Substitutions in a minibinder modelled against CriR

A glutamate stands at the rim of a largely hydrophobic site on CriR, a transcriptional regulator from Enterobacterales. The starting 69-residue minibinder lays a helix across this site and pairs its third strand with a strand of the target. All structures and binding effects described here are computed, and none is measured.

Target sequence: MTEPLTLLIVEDETLLAEMHAEYIRHIPGFKQIWLAGNLAQARMMIDRFKPGLILLDNYLPDGKGITLLHELMQSRYPGGVVFTTAASDMETVAEAVT

Starting binder sequence: GIRFTERKDKNGNPYLVAQEVDEKGRPLRPNRVFIATPGHTEAAKEIVEAVEKSLKEKEKEKEKEKEKQ

The predicted pose of the binder on its target:
Amino acid sequence: MTEPLTLLIVEDETLLAEMHAEYIRHIPGFKQIWLAGNLAQARMMIDRFKPGLILLDNYLPDGKGITLLHELMQSRYPGGVVFTTAASDMETVAEAVT
Amino acid sequence: GIRFTERKDKNGNPYLVAQEVDEKGRPLRPNRVFIATPGHTEAAKEIVEAVEKSLKEKEKEKEKEKEKQ
Repeated sequence: MTEPLTLLIVEDETLLAEMHAEYIRHIPGFKQIWLAGNLAQARMMIDRFKPGLILLDNYLPDGKGITLLHELMQSRYPGGVVFTTAASDMETVAEAVT
Repeated sequence: GIRFTERKDKNGNPYLVAQEVDEKGRPLRPNRVFIATPGHTEAAKEIVEAVEKSLKEKEKEKEKEKEKQ
């Protein structure tokens, strides 16, 4: 029996976040999906809910998502982060993940 | 399709890079890349595939809106 997965989607476009959630809900094992529209909400929800996975966009109303990625890696957050970015930023983000 | 590439950080820990490619392996949308942190590779692949599908659906909706203008 697989353990249920939990996901926080960090995306400022609400309809897009809901579309992501709809497609992800069809993946077996995802029991709970939360949505955050900005970094401040994301930080609070991560602290409160400890999602097992985080889908994180880089461009948010209150800053760049890479700042949150740095925080999570530095604190050794046990959950996974799937970070979306422009190809031109790939090397910088890859260094942040390491 | 989506190409998943495993890369290693300076400590040897694997992380996942995902990129949409054509049938010859060339990037279709070079301005979008997915990077997953170490230790969650299989779940990350499923998420990336679902997200890519939802983005394609959004692009179809934008094309329909342009035709109405």

Substitutions always refer to the binder. Each candidate is built on and compared with the reference, the best design up to that point.

1. I47V seems not to matter for predicted binding. From the binder helix, Ile47 reaches into a hydrophobic patch formed by target Phe30, Leu53, Leu55 and Val82. Valine, a carbon shorter, retains only Phe30, while binder Arg32 and Val33 gain hydrogen bonds to target Thr84 that may compensate. The starting design remains the reference.

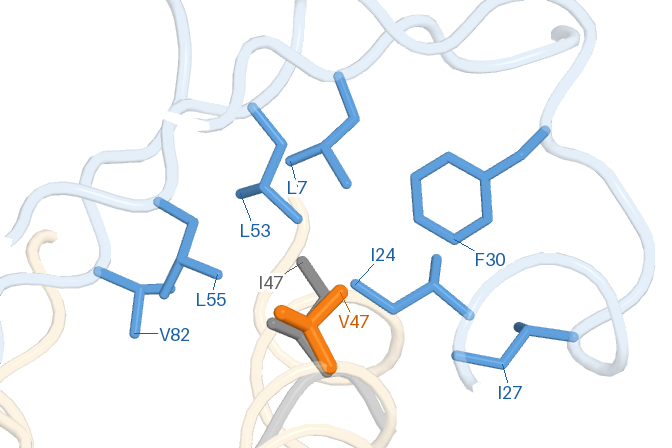
I47V near target Phe30, Leu53, Leu55 and Val82, with the old side chain gray, the new one orange and target residues blue. Each close-up shows one of several predicted models, with close polar atoms joined by dashes; the text goes by what most predictions agree on, which may be fewer bonds.

2. When R7K, A36P and A43I are introduced together, predicted binding holds steady. Ile43 in the helix extends alanine's contact with target Leu53 to Leu5 and Phe30, but strand residues 7 and 36 engage the target little before or after. Binder His40 loses its hydrogen bond to the backbone of target Pro78, so gains and losses may cancel. The set is not retained.

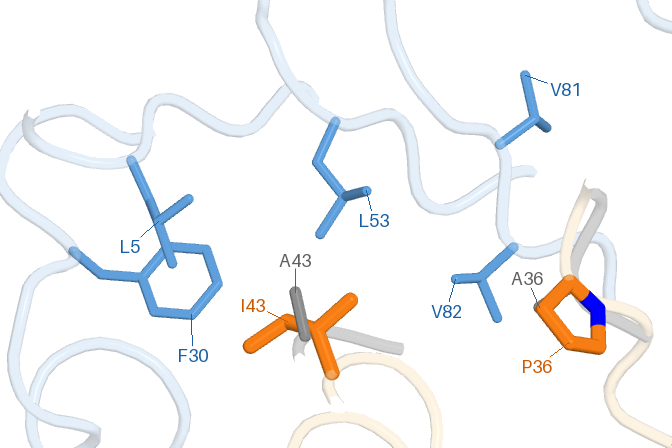
A43I and A36P with target Leu5, Phe30, Leu53, Val81 and Val82.

3. The computed outcome for T37G, relative to the reference, is a wash. Thr37, in the third strand, touches target Met73 and hydrogen-bonds to the backbone of Val81, whereas glycine only grazes that region. Binder Ala36 takes over the pairing with Val81, and backbone bonds to target Phe83 and Thr85 are lost. The contacts do not explain why this costs so little, and Thr37 stays.

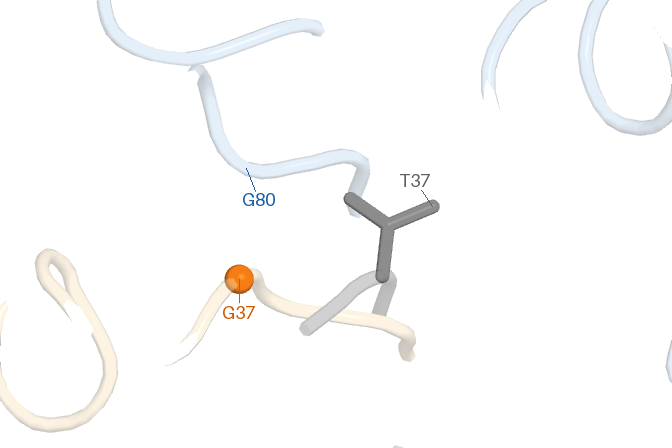
T37G near target Gly80, with the old binder laid onto the new pose.

4. The Y15L variant is predicted to be a better binder than the reference. Tyr15, in the second strand, lies against target Ala94 and Val97, and leucine keeps only Val97. Binder Arg32 and Val33 gain hydrogen bonds to target Thr84, but these also appear in candidate 1 without net benefit, so the cause is uncertain. This candidate becomes the reference.

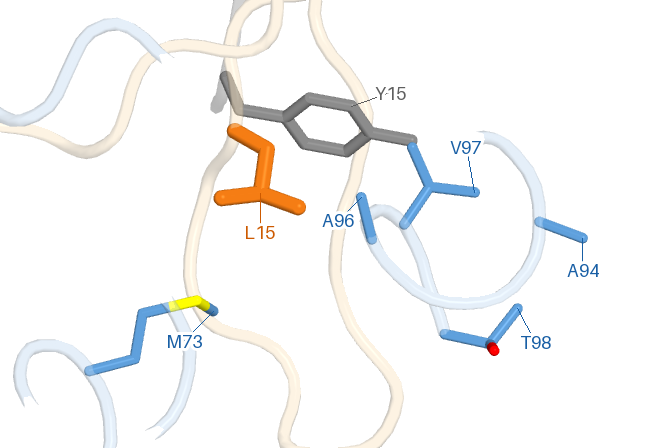
Y15L beside target Ala94, Ala96, Val97 and Thr98.

5. G39P, L55F and K58R together seem to help predicted binding. Pro39 settles against target Pro78 and Gly79 and may stiffen its loop. In the helix, Phe55 presents a broader surface to target Leu16 and His20, which leucine also touches. Arg58 preserves lysine's salt bridge to target Glu13 and its contact with Met19 while adding Leu15 and Leu16, and binder Lys62 also pairs with Glu13. No single substitution can be credited here, and all three are carried forward.

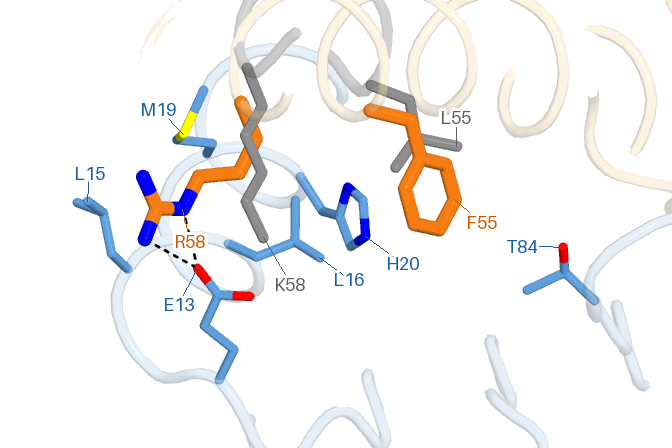
K58R and L55F with target Glu13, Leu15, Leu16, Met19, His20 and Thr84.

6. When F34L is introduced into the reference, predicted binding declines. Both side chains rest on target Thr84 from the third strand, but nearby binder Arg32 loses its salt bridge to target Asp57 and its contacts with Thr84 and Thr85. The aromatic ring may support this part of the interface better than the smaller leucine does. Phe34 is kept.

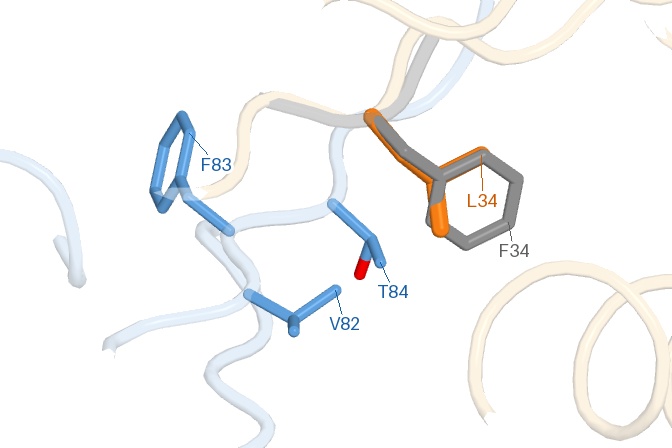
F34L against target Val82, Phe83 and Thr84.

7. The modelled outcome for F34Q, F55L and R58L combined is a loss. Gln34 adds a hydrogen bond to target Thr84, but Leu55 in the binder no longer reaches target His20. Leu58 keeps the nonpolar contacts of arginine yet cannot form its salt bridge to target Glu13. Removal of the rings, the charge or both could be responsible, and the set is discarded.

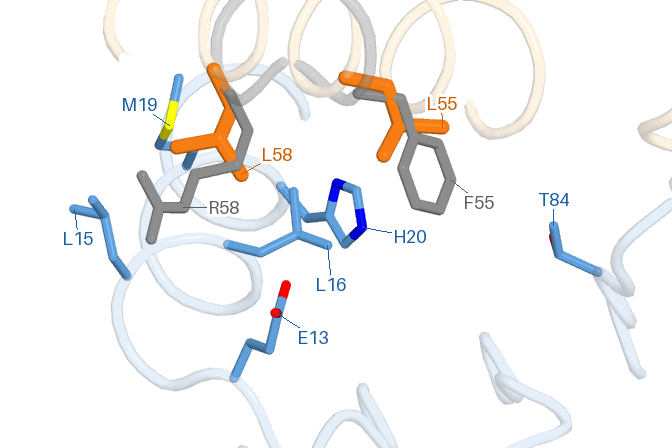
R58L and F55L with target Glu13, Leu15, Leu16, Met19, His20 and Thr84.

8. The variant bearing V33I, I35L and A36D is expected to bind less well than the reference. All three lie in the third strand, whose backbone bonds to target Phe83 and Thr85 survive. Ile33 reproduces valine's contacts, while Leu35 trades target Ala96 and Val97 for Phe83. Asp36 loosens the contact with target Val82 and places a charge by a nonpolar surface, a plausible but untested cause. None is adopted.

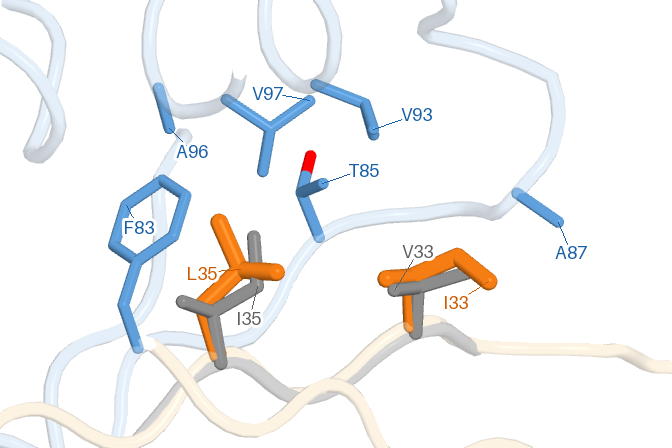
V33I and I35L near target Phe83, Thr85, Ala87, Val93, Ala96 and Val97.

9. E46K appears to make no real difference to predicted binding. Glutamate and lysine both lean from the helix onto target Ile27, a nonpolar partner that presumably has little preference for either charge. The salt bridge from binder Lys62 to target Glu13 disappears without evident cost. The reference is unchanged.

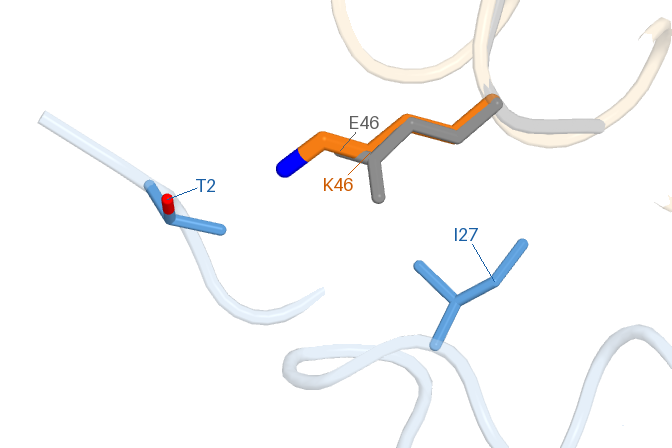
E46K with target Thr2 and Ile27.

10. When I47A is introduced, predicted binding stays about level. Ile47 contacts target Leu7, Phe30 and Leu53 in the reference, whereas alanine only skims the patch. Together with I47V, this suggests that filling the patch contributes less than its hydrophobic character would imply. Ile47 nevertheless stays.

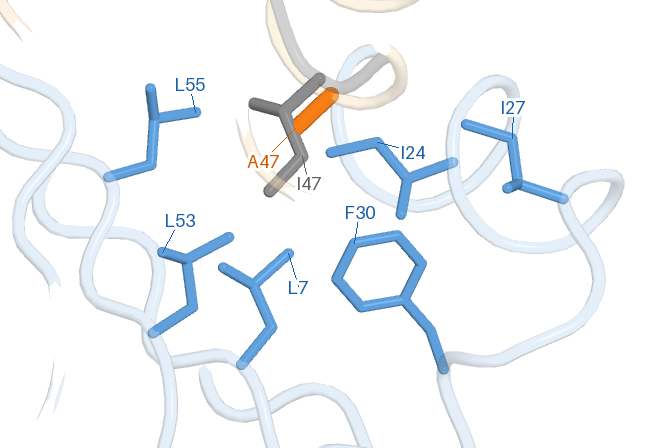
I47A facing target Leu7, Ile24, Ile27, Phe30, Leu53 and Leu55.

11. The computed outcome for L15Y, against the reference, is a gain. Either residue touches target Val97, but with tyrosine, binder Val33 gains target Met90 and binder Ile35 gains Phe83, while binder Arg32 gives up its bonds to target Asp57 and Thr84. This reverses candidate 4 in a binder that now carries Pro39, Phe55 and Arg58. The preference may depend on that background, though the local contacts do not explain it. This candidate becomes the reference.

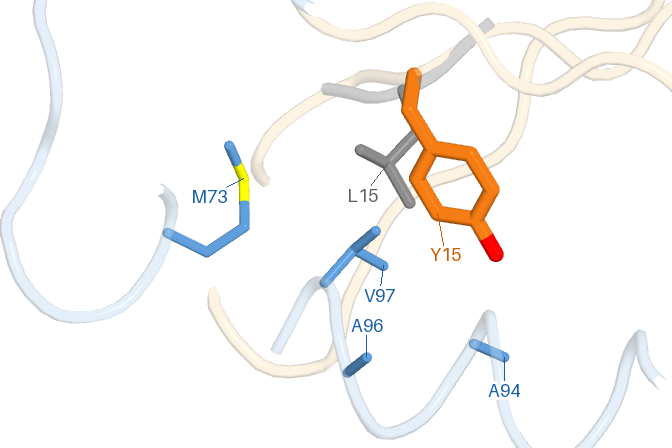
L15Y beside target Met73, Ala94, Ala96 and Val97.

12. The variant with K10L, V33L and K53W is predicted to be a worse binder than the reference. Loop residue 10 still touches target Thr98, strand residue 33 keeps target Ala87 and Met90, and Trp53 in the helix adds a hydrogen bond to target Tyr23. Binder Glu57 and Glu61, however, lose target Met19. The bulky tryptophan may shift the helix, but its effect is not isolated. The set is dropped.

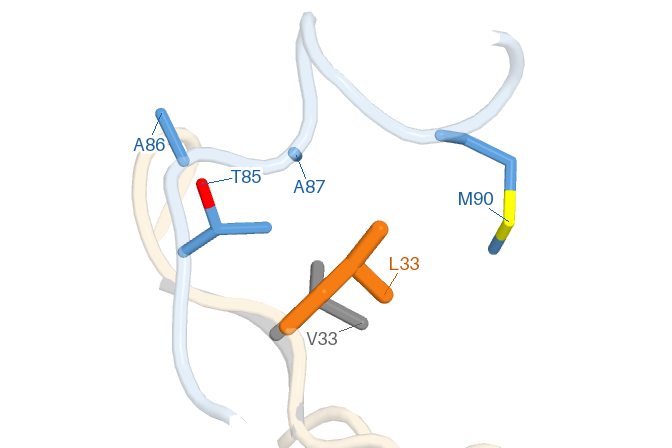
V33L with target Thr85, Ala86, Ala87 and Met90.

13. R7I, R32Q and R58L together seem to hurt predicted binding severely. Residue 7 has no lasting target contact in either form, and Gln32 in the loop replaces arginine's packing against target Thr84 with a hydrogen bond. Leu58 again forfeits the salt bridge to target Glu13. That shared feature with candidate 7 points to a role for the charge, although three arginines are removed at once. The reference stands.

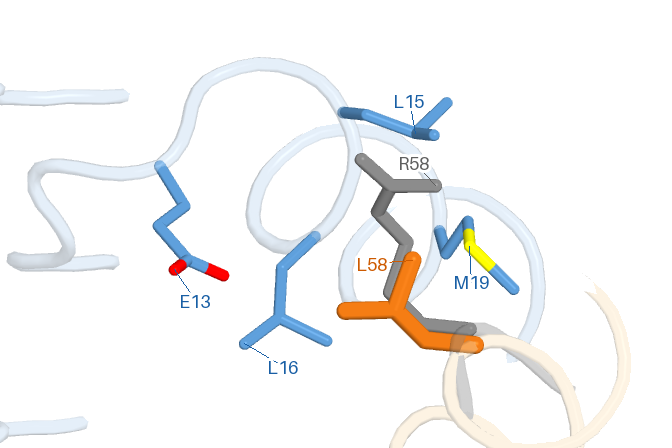
R58L near target Glu13, Leu15, Leu16 and Met19.

14. When Q19R, E46S and E67A enter the reference, predicted binding holds steady. Arg19, in the second strand, only brushes target Ala87 and Met90, and helix residue 67 stays off the interface. Ser46 touches target Ile27 as glutamate does. These positions appear peripheral, and the substitutions are not kept.

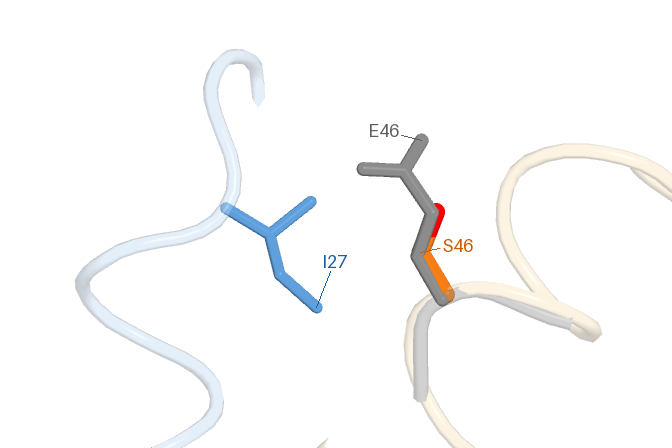
E46S beside target Ile27 in the triple variant.

15. The modelled outcome for E46S alone is a wash. The contact with target Ile27 persists, and no other contact changes. Acidic, basic and small neutral side chains thus all appear acceptable at this position. Glu46 remains.

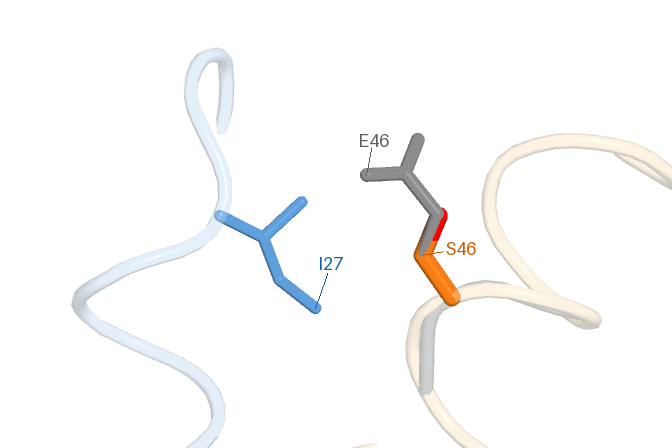
E46S beside target Ile27 in the single variant.

16. The variant carrying Y15V, V51T and S54F is predicted to bind far less well than the reference. Val15 loses target Val97. In the helix, Thr51 gains a hydrogen bond to target His20 but loses target Leu55, while Phe54 gains target Leu16 and forfeits serine's hydrogen bond to His20. A large ring may crowd the closely apposed helices, though the lost nonpolar contacts could matter as much. All three are rejected.

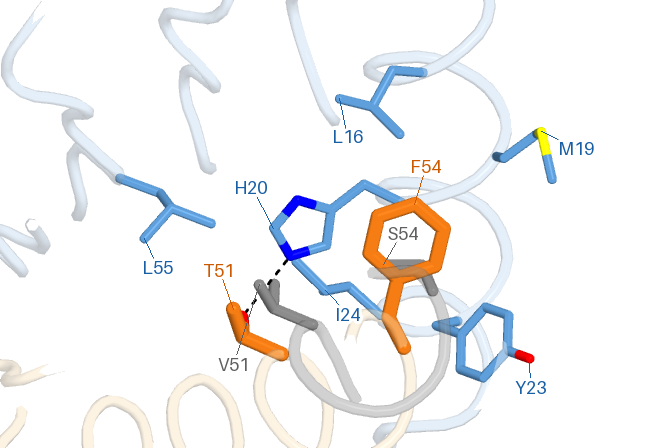
S54F and V51T with target Leu16, Met19, His20, Tyr23, Ile24 and Leu55.

17. K10Q, V33T and A36N together appear to weaken predicted binding sharply. Gln10 keeps target Thr98, and Asn36 meets target Val82 more closely than alanine does. Thr33 maintains strand pairing with target Thr85 but exchanges Ala87 and Met90 for Val93. As in candidate 8, polar groups may be poorly accommodated along this strand, although no substitution is tested alone. The reference is retained.

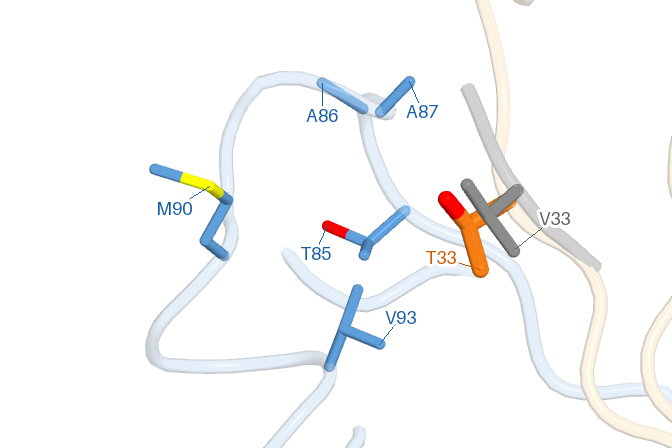
V33T near target Thr85, Ala86, Ala87, Met90 and Val93.

18. When F55L is introduced into the reference, predicted binding falls. Phe55 spans target Leu16, His20 and Thr84, and leucine fails to reach Thr84. Binder Arg32 also loses that threonine, and binder Ile35 loses target Phe83. This single substitution shows a preference for phenylalanine, plausibly because its ring links the helical and strand portions of the site. Phe55 stays.

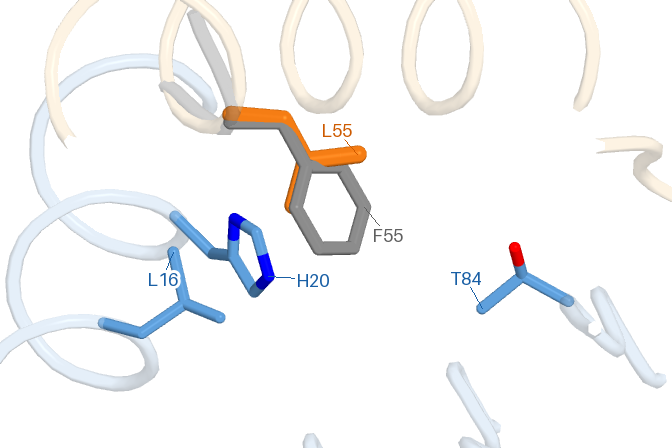
F55L with target Leu16, His20 and Thr84.

19. The computed outcome for F34D, I47L and F55N is a large loss. Asp34 hydrogen-bonds to target Thr84 but puts a charge where a ring lay. Leu47 keeps most of isoleucine's contacts, losing target Phe30, and Asn55 makes only glancing contact with target Leu16 and His20. Given the earlier single substitutions, removal of the two phenylalanines is the likeliest cause. The set is not adopted.

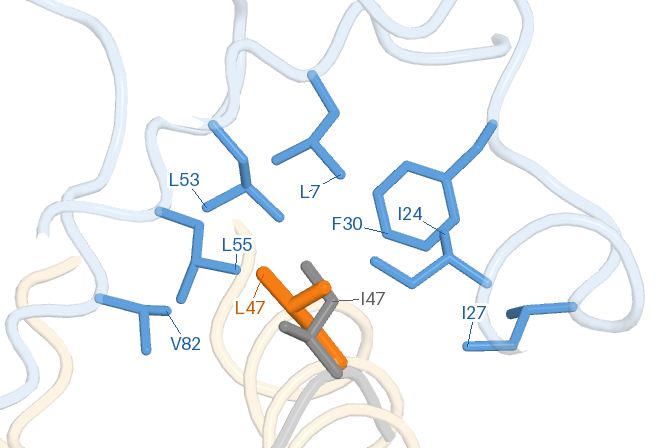
I47L facing target Leu7, Ile24, Ile27, Phe30, Leu53, Leu55 and Val82.

Candidate 11 is the best design overall. It differs from the start by G39P, L55F and K58R, and is predicted to bind far better, with a confidently modelled interface.

Final binder sequence: GIRFTERKDKNGNPYLVAQEVDEKGRPLRPNRVFIATPPHTEAAKEIVEAVEKSFKEREKEKEKEKEKQ

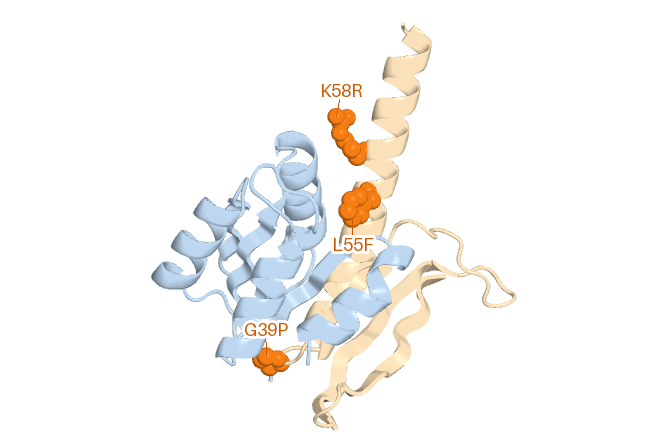
The final complex, with the target pale blue, the binder pale orange and side chains that differ from the start shown as orange spheres.

The predictions favor a binder that pairs its backbone, through residues 33, 35 and 37, with target Thr85, Phe83 and Val81, and covers the adjoining nonpolar surface with a helix. The clearest side-chain preferences are for phenylalanine at binder position 34, against target Thr84, and at 55, against target Leu16, His20 and Thr84. Leucine is less favorable at either.

Evidence from combined substitutions also supports arginine at 58, pairing with target Glu13 while lying along Leu15, Leu16 and Met19, and proline at 39, beside target Pro78. It favors valine at 33 and 51, alanine at 36 and a small hydrogen-bonding serine at 54, facing target His20. Tyrosine at 15, against target Val97, is preferred in the final background, whereas position 46 tolerates either charge and 47 tolerates smaller nonpolar residues. The models argue against polar replacements at 33, 34, 36 and 55, added bulk at 53 or 54, and loss of the positive charge facing target Glu13.